An antibody Fv against NusB from Candidatus Hepatoplasma crinochetorum, mutation by mutation

The target is NusB, a transcription antitermination protein, from the bacterium Candidatus Hepatoplasma crinochetorum; the chain used here may be one domain of it. In bacteria, NusB works with partner proteins on RNA to help RNA polymerase read through termination signals. The binder is an antibody Fv, a VH and a VL domain. Residues in both proteins are numbered sequentially along each chain as shown.

Target sequence: MNAKFDYSDRKKMIYFFYKQFLLEQIEEKMIEDLHQNFSEYHFSEQEEKEVLKIINNFSELKLKIKKVLPSDWKWERINNLEKSILIYTAAEMIIFKQKKAIAIDNAIKYAKKYCDLKTYRLLNLILDKIEI

Starting binder: VH: QVQLQQSDAELVKPGASVKISCKASGYTFTGQNLHWVKQKPEQGLEWIGYINPKNGYTKYNEKFKGKATLTADKSSSTAYMQLNSLTSEDSAVYFCKMYIESYWGQGTTLTVSS VL: DIVMTQSQKFMSTSLGNRVSVTCKASQNILKAVAWFQQKPGQSPKTLIYSASKRQSGVPDRFTGSGSGTDFTLTINNVQSEDLAEYFCQQYYLSTQTFGGGTKLEIK

In silico complex, binder last:
């Protein structure tokens, strides 16, 4: 049984923001979604507070990522799962004060496991340039 | 069009239990959480908890854990709140409500008296 | 818990006037605020959600504003049927909390 999988799992956080990008949700709708009908996963109170901090800083996180995109990339070219990994990893570094190298390593490990073979190269390129 | 119809007022003795119902119509019952709120004139409004009617998941205000139990019946589009071990402090009007674009039930008055 | 404070417990006004009911949150809650009206002997009725969006069927003389910690419900052209108590509510956390209420009297 994977009961502990449901509490602080990076996968659960990334999936939540993937859904928000997929549905093009504004911040107030993200809060609504967090508090209803995310039924297959249950966020603890601490996890809800962490998600809310990310939502509260969503525009700033997105801006910091957009500043460091490669010159031939636009935000719209990045797919929704990649956007979610970028947003969550940026939040780890900037909001939750995780060491940059550790946050990037975790993002790359996730990308290698669940994404296209080339996704981790793009993520590494972008995340390495984010200014804290 | 949206309606939340609650069960009738209750007069009960201390120590008993009561089950208040809230029947939903005019919207998809499983599409959002259903909330319960307690109102006393001097103490204002207190949030009790919610139920996700799709899967039965509940969340409670810590103050009401052990006091309230929330359930839902998808087939009848009806939510229930059971209140246990009643005391005079439980005398209040109890409302069910939808989450955001919320409609409120008409309220159920509970009087606990010896 | 997020404390929602309505500093004015009682307000009095005249027909046709503009009145503003305020609500302060103990922390930043973005726009996750609802306002509701409760007339004597009745259940609450939601007027505003997302700080400024009117519920269907609510007259446009009710407006909401604010973001962060300071929120306002404004009633323009006050009518006799606006005699009620007005409450704010936060839904930023799943553990919802309510303001203490503001009773509006019409002279």
């Amino acid at each position: 049984m994977n009961a502990k999988f449901d509490y602080s799992d990076r996968k659960k956080m990334i999936y939540f923001f993937y859904k928000q990008f997929l549905l093009e949700q504004i911040e107030e709708k993200m809060i609504e979604d967090l508090h209803q009908n995310f039924s297959e996963y249950h966020f603890s109170e601490q996890e809800e507070k962490e998600v809310l901090k990310i939502i509260n800083n969503f525009s700033e996180l997105k801006l910091k990522i957009k500043k460091v995109l490669p010159s031939d990339w636009k935000w719209e070219r990045i797919n929704n799962l990649e956007k979610s990994i970028l947003i969550y990893t940026a939040a780890e570094m900037i909001i939750f004060k995780q060491k940059k190298a550790i946050a990037i390593d975790n993002a790359i490990k996730y990308a290698k496991k669940y994404c296209d073979l080339k996704t981790y190269r793009l993520l590494n390129l972008i995340l390495d340039k984010i200014e804290i | 069009q949206v309606q939340l119809q609650q069960s009738d007022a209750e007069l009960v003795k201390p120590g008993a239990s009561v089950k208040i119902s809230c029947k939903a119509s005019g919207y998809t019952f499983t599409g959002q959480n259903l909330h319960w709120v307690k109102q006393k004139p001097e103490q204002g409004l207190e949030w009790i908890g919610y139920i996700n009617p799709k899967n039965g998941y509940t969340k409670y205000n810590e103050k009401f854990k052990g006091k309230a139990t929330l359930t839902a019946d998808k087939s009848s589009s009806t939510a229930y709140m059971q209140l246990n071990s009643l005391t005079s402090e439980d005398s209040a009007v109890y409302f069910c409500k939808m989450y955001i674009e919320s409609y409120w039930g008409q309220g159920t008055t509970l009087t606990v008296s010896s | 818990d997020i404390v929602m404070t309505q500093s004015q417990k009682f307000m009095s006004t005249s027909l046709g006037n503009r009145v503003s009911v305020t609500c302060k949150a103990s922390q930043n809650i973005l726009k996750a605020v609802a306002w509701f009206q409760q007339k004597p002997g009745q259940s609450p009725k939601t007027l505003i959600y997302s700080a400024s969006k009117r519920q269907s069927g609510v007259p446009d003389r009710f407006t909401g504003s604010g973001s962060g910690t300071d929120f306002t419900l404004t009633i323009n052209n006050v009518q006799s049927e606006d005699l009620a108590e007005y409450f704010c509510q936060q839904y930023y956390l799943s553990t919802q909390t309510f303001g203490g209420g503001t009773k509006l009297e019409i002279k």

The site on the target consists mainly of two helical stretches, one running from Glu27 to Ser39 and the other from Glu48 to Asn56, with His42 in the loop between them. Its character is mixed. Glu27, Glu28, Glu32 and Glu48 make it acidic, Ile31, Phe38, Leu52 and Ile55 offer greasy surface, and His35, Gln36, Ser39 and Asn56 can hydrogen-bond.

In the starting design, VH Asn33 hydrogen-bonds through its side chain to the backbone of target His35. VH Tyr99 lies against Glu32, His35 and Gln36, and VH Tyr57 against His42. VH Lys59 pairs with Glu48, and VL Lys53 with Glu28. VL Leu30 and VL Tyr92 both cover Ile31, while VL Ser94 hydrogen-bonds to Glu48.

Structures and binding effects in this document are all computed, not measured. Each mutant is built on the parent, meaning the best design so far, and is compared with it.

The first mutant carries VH I100L, in CDR-H3. In the parent, Ile100 rests on target Glu32. Predicted affinity for the I100L variant stays about the same, so the parent is kept. Leu100 rests on Glu32 just as Ile100 does, probably because the two side chains are alike in size and greasiness.

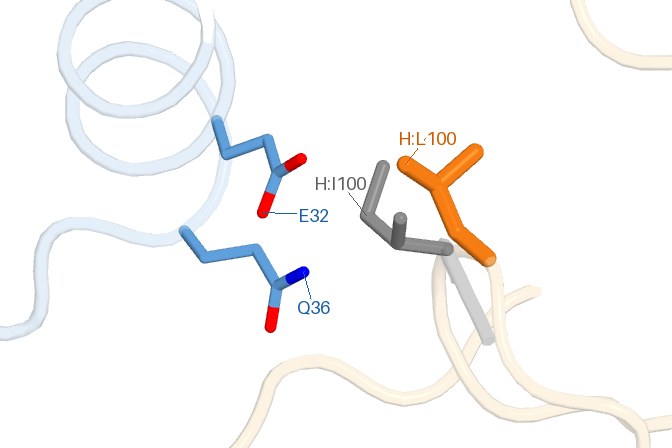
VH I100L near target residues Glu32 and Gln36, with the old side chain in gray, the new one in orange and the target in blue. Each close-up shows one of several predicted models, with close polar atoms joined by dashes; the text counts only contacts that most of the models share.

The next mutant combines VH Y99H, VL L30K and VL S94Y. VH Tyr99 packs against Glu32, His35 and Gln36, VL Leu30 against Ile31 and Asn56, and VL Ser94 against His35 while hydrogen-bonding to Glu48. Introducing Y99H/L30K/S94Y into the binder is predicted to decrease its affinity for the target by a wide margin, and the parent stays. The model of this complex is too uncertain to read new contacts from. One plausible contributor is L30K, which puts a charge where a greasy side chain met Ile31, but the three mutations cannot be separated.

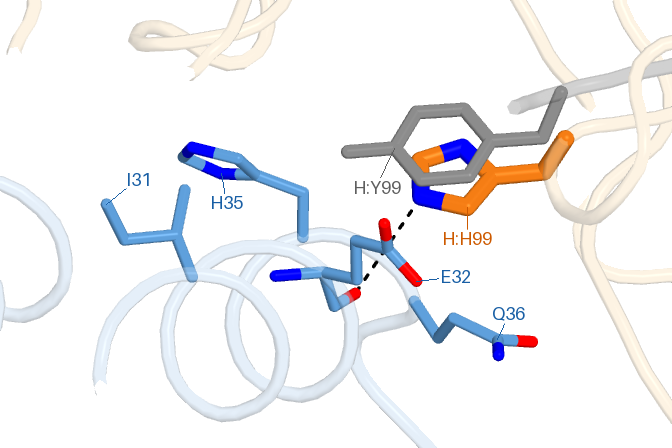
VH Y99H near target residues Ile31, Glu32, His35 and Gln36.

Another triple mutant has VH N33M, VH I100T and VL Y92L. Asn33 hydrogen-bonds to the backbone of His35, and Ile100 packs on Glu32. VL Tyr92 covers Ile31 and Leu52, and its own backbone hydrogen-bonds to His35. After N33M/I100T/Y92L, the binder is expected to show a large loss in affinity relative to the parent, which is retained. Again the modelled pose is unreliable. Methionine cannot readily replace asparagine's hydrogen bond, which may be part of the cause, though no single mutation can be blamed.

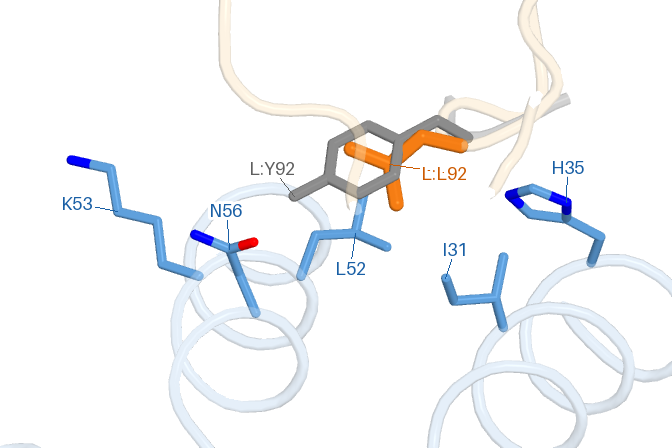
VL Y92L near target residues Ile31, His35, Leu52, Lys53 and Asn56.

The fourth mutant pairs VL K53Y with VL Y91N. Lys53 forms a salt bridge with Glu28, whereas Tyr91 makes only light contact with Ile31, Glu32 and His35. With K53Y/Y91N, this binder is predicted to grip the target about the same, and the parent is unchanged. Tyr53 finds no lasting partner, and Asn91 grazes Ile31 and His35. Elsewhere, VH Asn52 gains a hydrogen bond to Ser39 and VH Tyr57 packs on that same serine, which may offset the lost salt bridge.

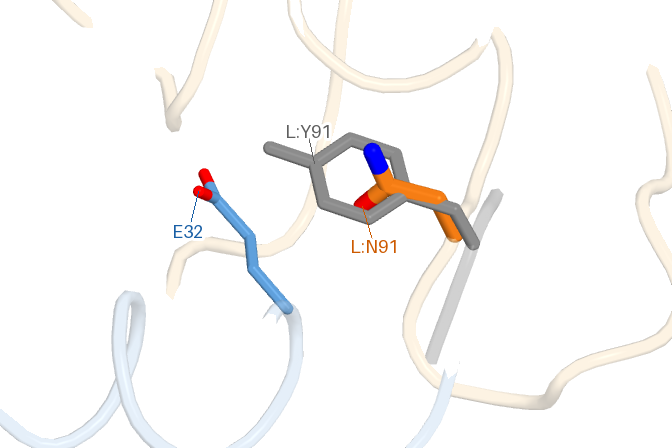
VL Y91N near target residue Glu32.

VL S94K is a single mutation in CDR-L3, where Ser94 packs on His35 and hydrogen-bonds to Glu48. The effect of S94K on binding is predicted to be negative, and the parent stays. Lysine might have been expected to pair with Glu48, but the model gives no dependable position for it. The contacts therefore leave the loss unexplained; the much longer side chain may simply fit poorly where serine sat.

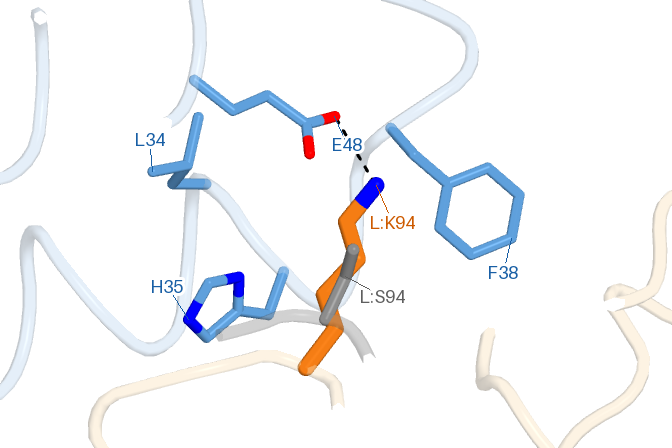
VL S94K near target residues Leu34, His35, Phe38 and Glu48.

The following mutant carries VH Y50T, in CDR-H2. Tyr50 is a large residue that makes only marginal contact with His35. Predicted affinity for the Y50T variant goes up, and this mutant becomes the new parent. Thr50 itself only brushes Phe38. The changes are around it: VH Asn33 now hydrogen-bonds to the backbone of Gln36 instead of His35, and VH Asn52 and Asn55 both hydrogen-bond to Ser39. VH Tyr99 and VL Ser94 give up their packing on His35. The smaller threonine may leave room for its neighbors to settle into these contacts.

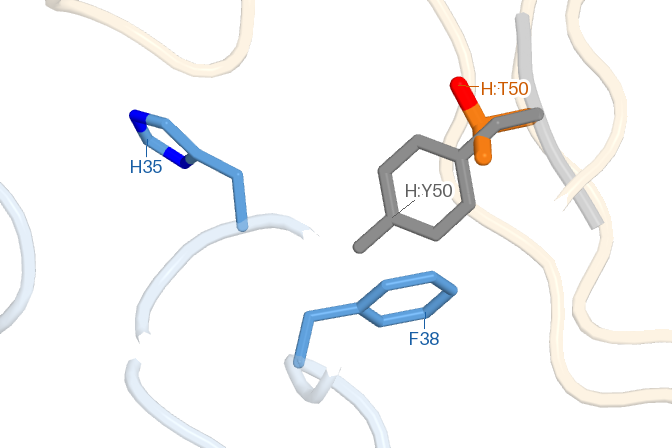
VH Y50T near target residues His35 and Phe38.

VL S94L and VL Q96E come next, together. In the current parent, Ser94 hydrogen-bonds to Glu48, and Gln96 has no steady contact with the target. Introducing S94L/Q96E into the binder is predicted to increase its affinity for the target, and the pair is carried forward. Leu94 packs on His35 and Phe38, and its backbone hydrogen-bonds to His35 and Glu48; Glu96 still touches nothing steadily. VH Asn33 also gains hydrogen bonds to His35 and Gln36, while VH Tyr57 leaves His42. Leucine's greasy contact with Phe38 is a likely help, but the share due to Q96E is unknown.

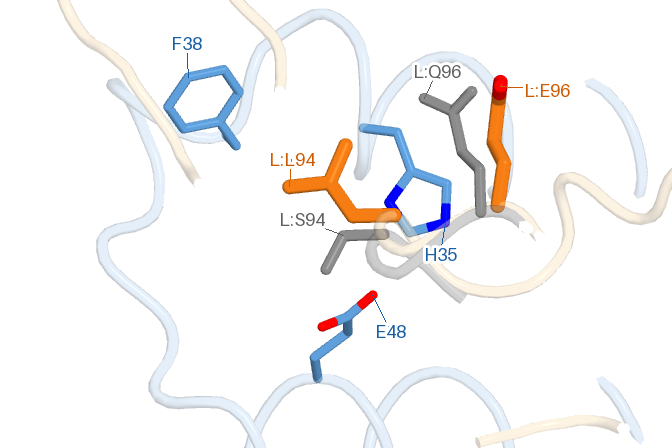
VL S94L and VL Q96E near target residues His35, Phe38 and Glu48.

VH Y99V is tried alone. Tyr99 lies across Glu32, His35 and Gln36. After Y99V, the binder is expected to show a loss in affinity relative to the parent, which is kept. Val99 only skims Gln36, and VH Asn33 loses its side-chain hydrogen bond to Gln36. A new hydrogen bond from the backbone of VL Tyr91 to His35 does not appear to compensate. Valine is probably too small to cover the surface that the tyrosine ring covered.

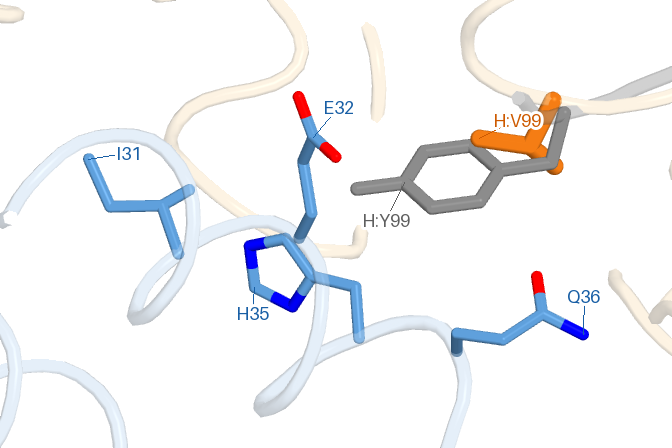
VH Y99V near target residues Ile31, Glu32, His35 and Gln36.

A CDR-H2 double mutant has VH Y57P and VH K59L. Tyr57 packs on Phe38 and Ser39, and Lys59 on Phe38. With Y57P/K59L, this binder is predicted to grip the target much worse, so the parent stays. Pro57 keeps only Ser39, and Leu59 keeps Phe38. VH Asn33 loses its hydrogen bonds to Gln36, and VH Asn55 loses the one to Ser39. Losing the aromatic ring at position 57 may contribute, though the pair leaves each mutation's share open.

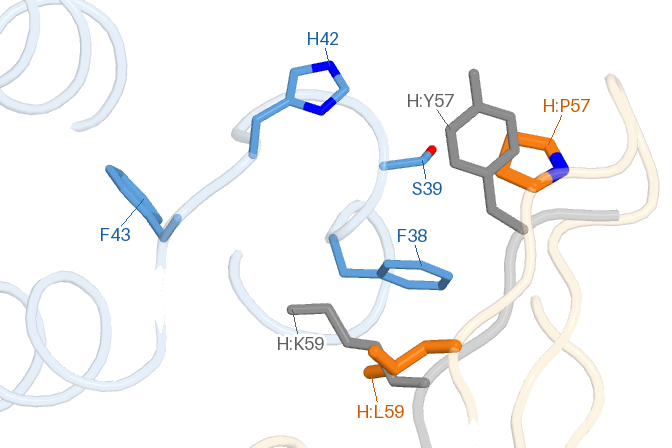
VH Y57P and VH K59L near target residues Phe38, Ser39, His42 and Phe43.

The next mutant joins VH N52Y, VH Y57F and VL Y91L. Asn52 lightly touches Gln36 and Ser39, Tyr57 packs on Phe38 and Ser39, and VL Tyr91 lightly touches Ile31 and His35. The effect of N52Y/Y57F/Y91L on binding is predicted to be negative, and the parent remains. Yet Tyr52 packs on Phe38, Phe57 adds His42 to its contacts, and VH Lys59 gains a hydrogen bond to the backbone of Phe43. Leu91 touches what Tyr91 did. The contacts do not explain this loss.

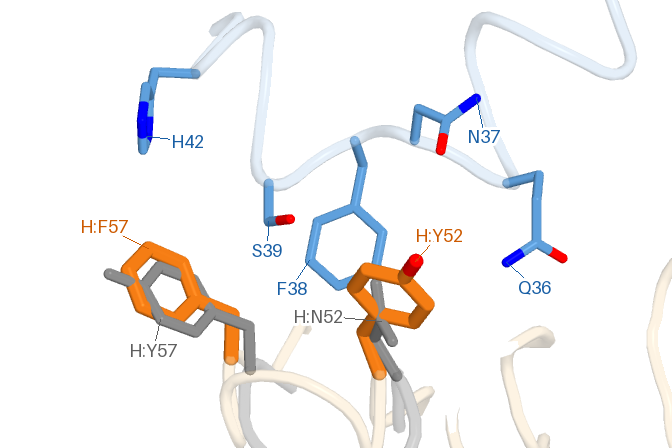
VH N52Y and VH Y57F near target residues Gln36, Asn37, Phe38, Ser39 and His42.

VH N33M returns, now with VL L94M. Asn33 hydrogen-bonds to His35 and Gln36, and VL Leu94 combines packing on His35 and Phe38 with backbone hydrogen bonds to His35 and Glu48. Predicted affinity for the N33M/L94M variant goes down, and the parent is kept. Met33 retains a backbone hydrogen bond to Gln36 but none from its side chain. Met94 keeps the packing without the hydrogen bonds. A new salt bridge from VH Lys54 to Glu40 does not seem to make up the difference. The lost polar contacts are a reasonable suspect, with the two mutations unresolved.

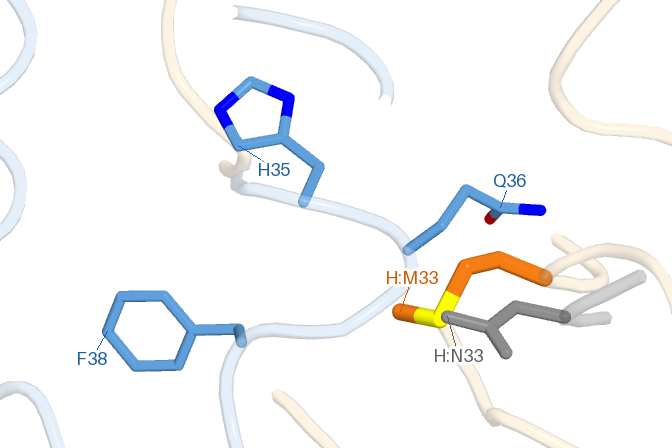
VH N33M near target residues His35, Gln36 and Phe38.

Another triple mutant brings in VH N55S, VL L93Y and VL L94Y. Asn55 hydrogen-bonds to Ser39, VL Leu93 sits loosely near His35, Glu48, Lys49 and Leu52, and VL Leu94 makes the contacts just described. Introducing N55S/L93Y/L94Y into the binder is predicted to decrease its affinity for the target, and the parent stays. Ser55 merely grazes Ser39. Tyr93 packs on Lys49 and Leu52, and Tyr94 holds His35 and Phe38 but loses its backbone hydrogen bonds. VH Lys59 does regain its salt bridge with Glu48. The missing hydrogen bonds may outweigh the added aromatic surface.

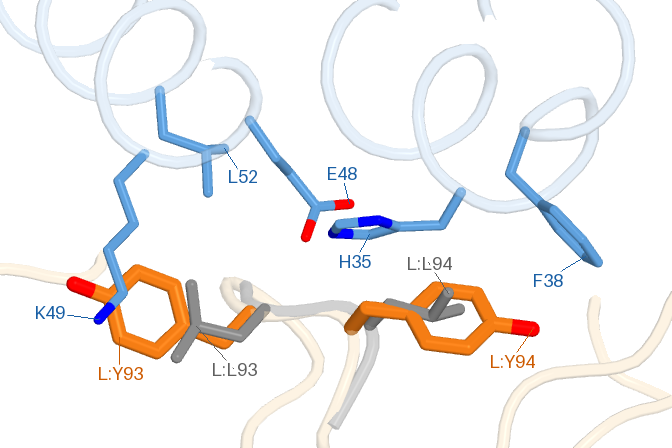
VL L93Y and VL L94Y near target residues His35, Phe38, Glu48, Lys49 and Leu52.

VH Q32N, VL L93V and VL L94S are then combined. Gln32 brushes Gln36, and the two VL leucines have the contacts given above. After Q32N/L93V/L94S, the binder is expected to show a loss in affinity relative to the parent, which is retained. Asn32 reaches nothing steadily, and Val93 packs on Leu52. Ser94 hydrogen-bonds to Glu48 but gives up His35 and Phe38. VH Lys59 pairs with Glu48, while VH Asn33 loses its backbone hydrogen bond to Gln36. The shorter side chains may cover less of the target, but no one mutation is isolated.

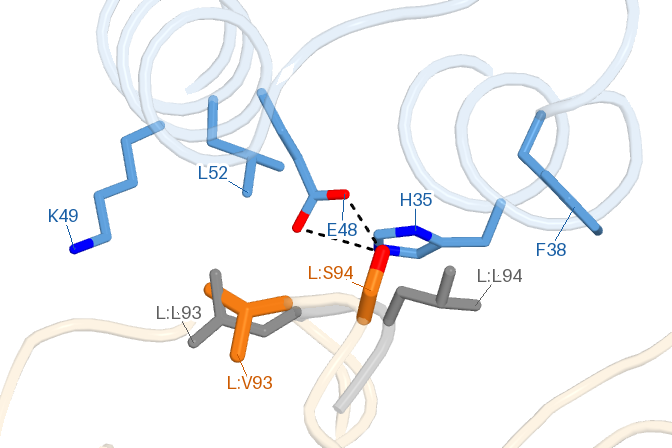
VL L93V and VL L94S near target residues His35, Phe38, Glu48, Lys49 and Leu52.

VL L94S appears again, this time with VH Q32R and VH Y99F. Gln32 brushes Gln36, Tyr99 packs on Glu32, His35 and Gln36, and Leu94 packs on His35 and Phe38. With Q32R/Y99F/L94S, this binder is predicted to grip the target better, and it becomes the new parent, with serine back at VL 94. Phe99 keeps all of Tyr99's packing, and Arg32 still only brushes Gln36. Ser94 hydrogen-bonds to Glu48, VH Lys59 pairs with Glu48, and VH Tyr57 reaches His42. Those last gains also appeared in the preceding, weaker mutant, so they cannot be the whole reason. Arginine's positive charge may suit this acidic site.

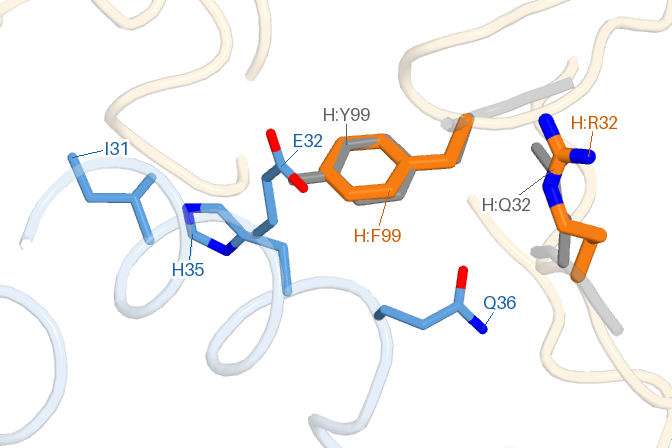
VH Q32R and VH Y99F near target residues Ile31, Glu32, His35 and Gln36.

The next pair is VH Y57I and VL S94T. Tyr57 now packs on Phe38, Ser39 and His42, and Ser94 hydrogen-bonds to Glu48 through both backbone and side chain. The effect of Y57I/S94T on binding is predicted to be negative, and the parent stays. Ile57 loses His42, and Thr94 keeps only the side-chain hydrogen bond. Isoleucine lacks the reach of an aromatic ring, which may matter here, but the partner mutation clouds the picture.

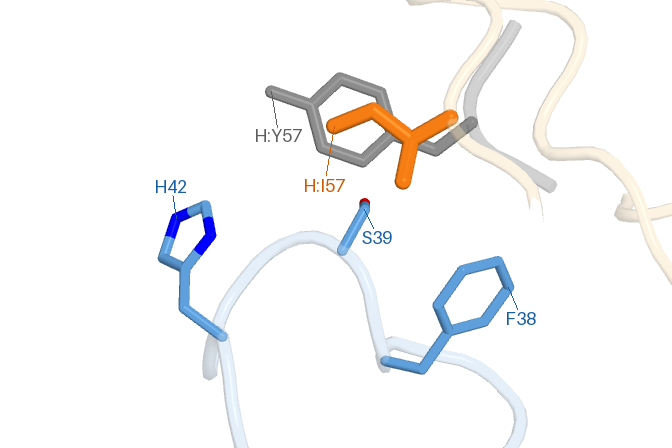
VH Y57I near target residues Phe38, Ser39 and His42.

VH N33D is paired with VL L30I. Asn33 hydrogen-bonds to His35 and Gln36, and VL Leu30 packs on Ile31, Ile55 and Asn56. Predicted affinity for the N33D/L30I variant goes down sharply, leaving the parent in place. Asp33 loses every one of those hydrogen bonds and packs on Phe38 instead, while Ile30 keeps all of leucine's contacts. A negative charge is a likely poor fit at this acidic site, although the pair was not split.

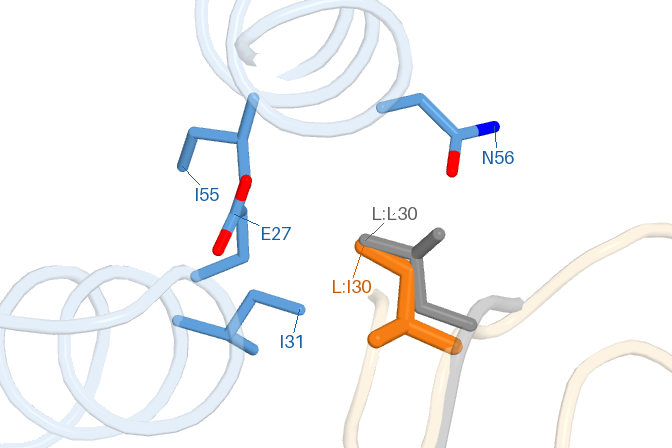
VL L30I near target residues Glu27, Ile31, Ile55 and Asn56.

VH N55H is combined with VL Y91F. Asn55 hydrogen-bonds to Ser39, and the backbone of VL Tyr91 hydrogen-bonds to His35. Introducing N55H/Y91F into the binder is predicted to decrease its affinity for the target, so the parent is kept. His55 only grazes Ser39. Phe91 keeps the backbone hydrogen bond and adds packing on Ile31, but VL Ser94 loses its backbone hydrogen bond to Glu48. The lost hydrogen bonds may cost more than the new packing returns.

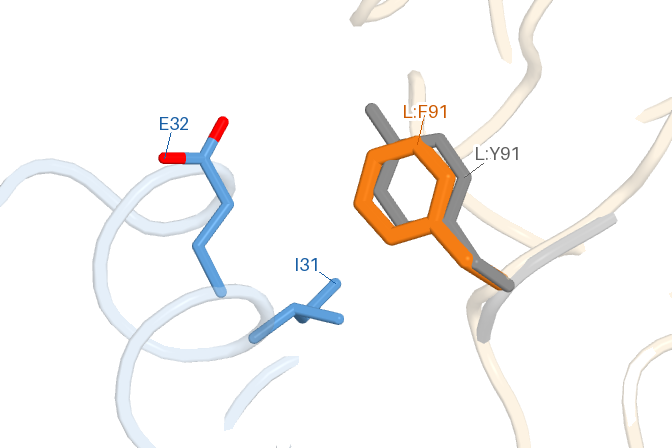
VL Y91F near target residues Ile31 and Glu32.

The best design overall is therefore the Q32R/Y99F/L94S mutant. Relative to the starting binder it carries VH Q32R, VH Y50T, VH Y99F and VL Q96E, and it is predicted to bind far better.

Best binder: VH: QVQLQQSDAELVKPGASVKISCKASGYTFTGRNLHWVKQKPEQGLEWIGTINPKNGYTKYNEKFKGKATLTADKSSSTAYMQLNSLTSEDSAVYFCKMFIESYWGQGTTLTVSS VL: DIVMTQSQKFMSTSLGNRVSVTCKASQNILKAVAWFQQKPGQSPKTLIYSASKRQSGVPDRFTGSGSGTDFTLTINNVQSEDLAEYFCQQYYLSTETFGGGTKLEIK

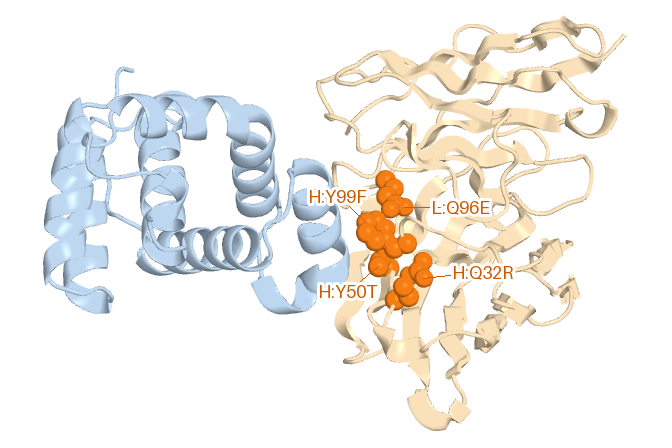
The whole complex of the best design, with the target in pale blue, the binder in pale orange and the side chains that differ from the start as orange spheres.

What does this target want from a binder? The predictions favor a VH that sets hydrogen bonds and aromatic rings along the first helix and beside His42. At VH 33, asparagine serves His35 and Gln36; methionine and aspartate appear only in weaker combinations. VH 99 wants a large, greasy ring: phenylalanine keeps tyrosine's contacts, while valine alone is predicted to weaken binding. VH 50 favors small threonine over tyrosine, the clearest single gain. VH 100 accepts isoleucine or leucine against Glu32.

At VH 57, tyrosine covers Phe38, Ser39 and His42. Proline, isoleucine and phenylalanine all fall in weaker combinations, though phenylalanine keeps the contacts, so its fault is unproven. Asparagines at VH 52 and 55 suit Ser39, and lysine at VH 59 suits Glu48, with similar doubt because their replacements were never tested alone.

On the VL side, Leu30 and Tyr92 cover the greasy patch around Ile31, and Tyr92 also reaches Leu52. Lysine at 30 and leucine at 92 occur only in much weaker triple mutants. VL 94 depends on its surroundings: serine and leucine both occur in improved designs, whereas lysine alone is predicted to hurt. VL Lys53 looks dispensable, since its loss alongside Y91N changes little.

The things to avoid, on this evidence, are shrinking the ring at VH 99, placing lysine at VL 94 and, more tentatively, giving up the hydrogen bonds of VH Asn33 or adding negative charge there.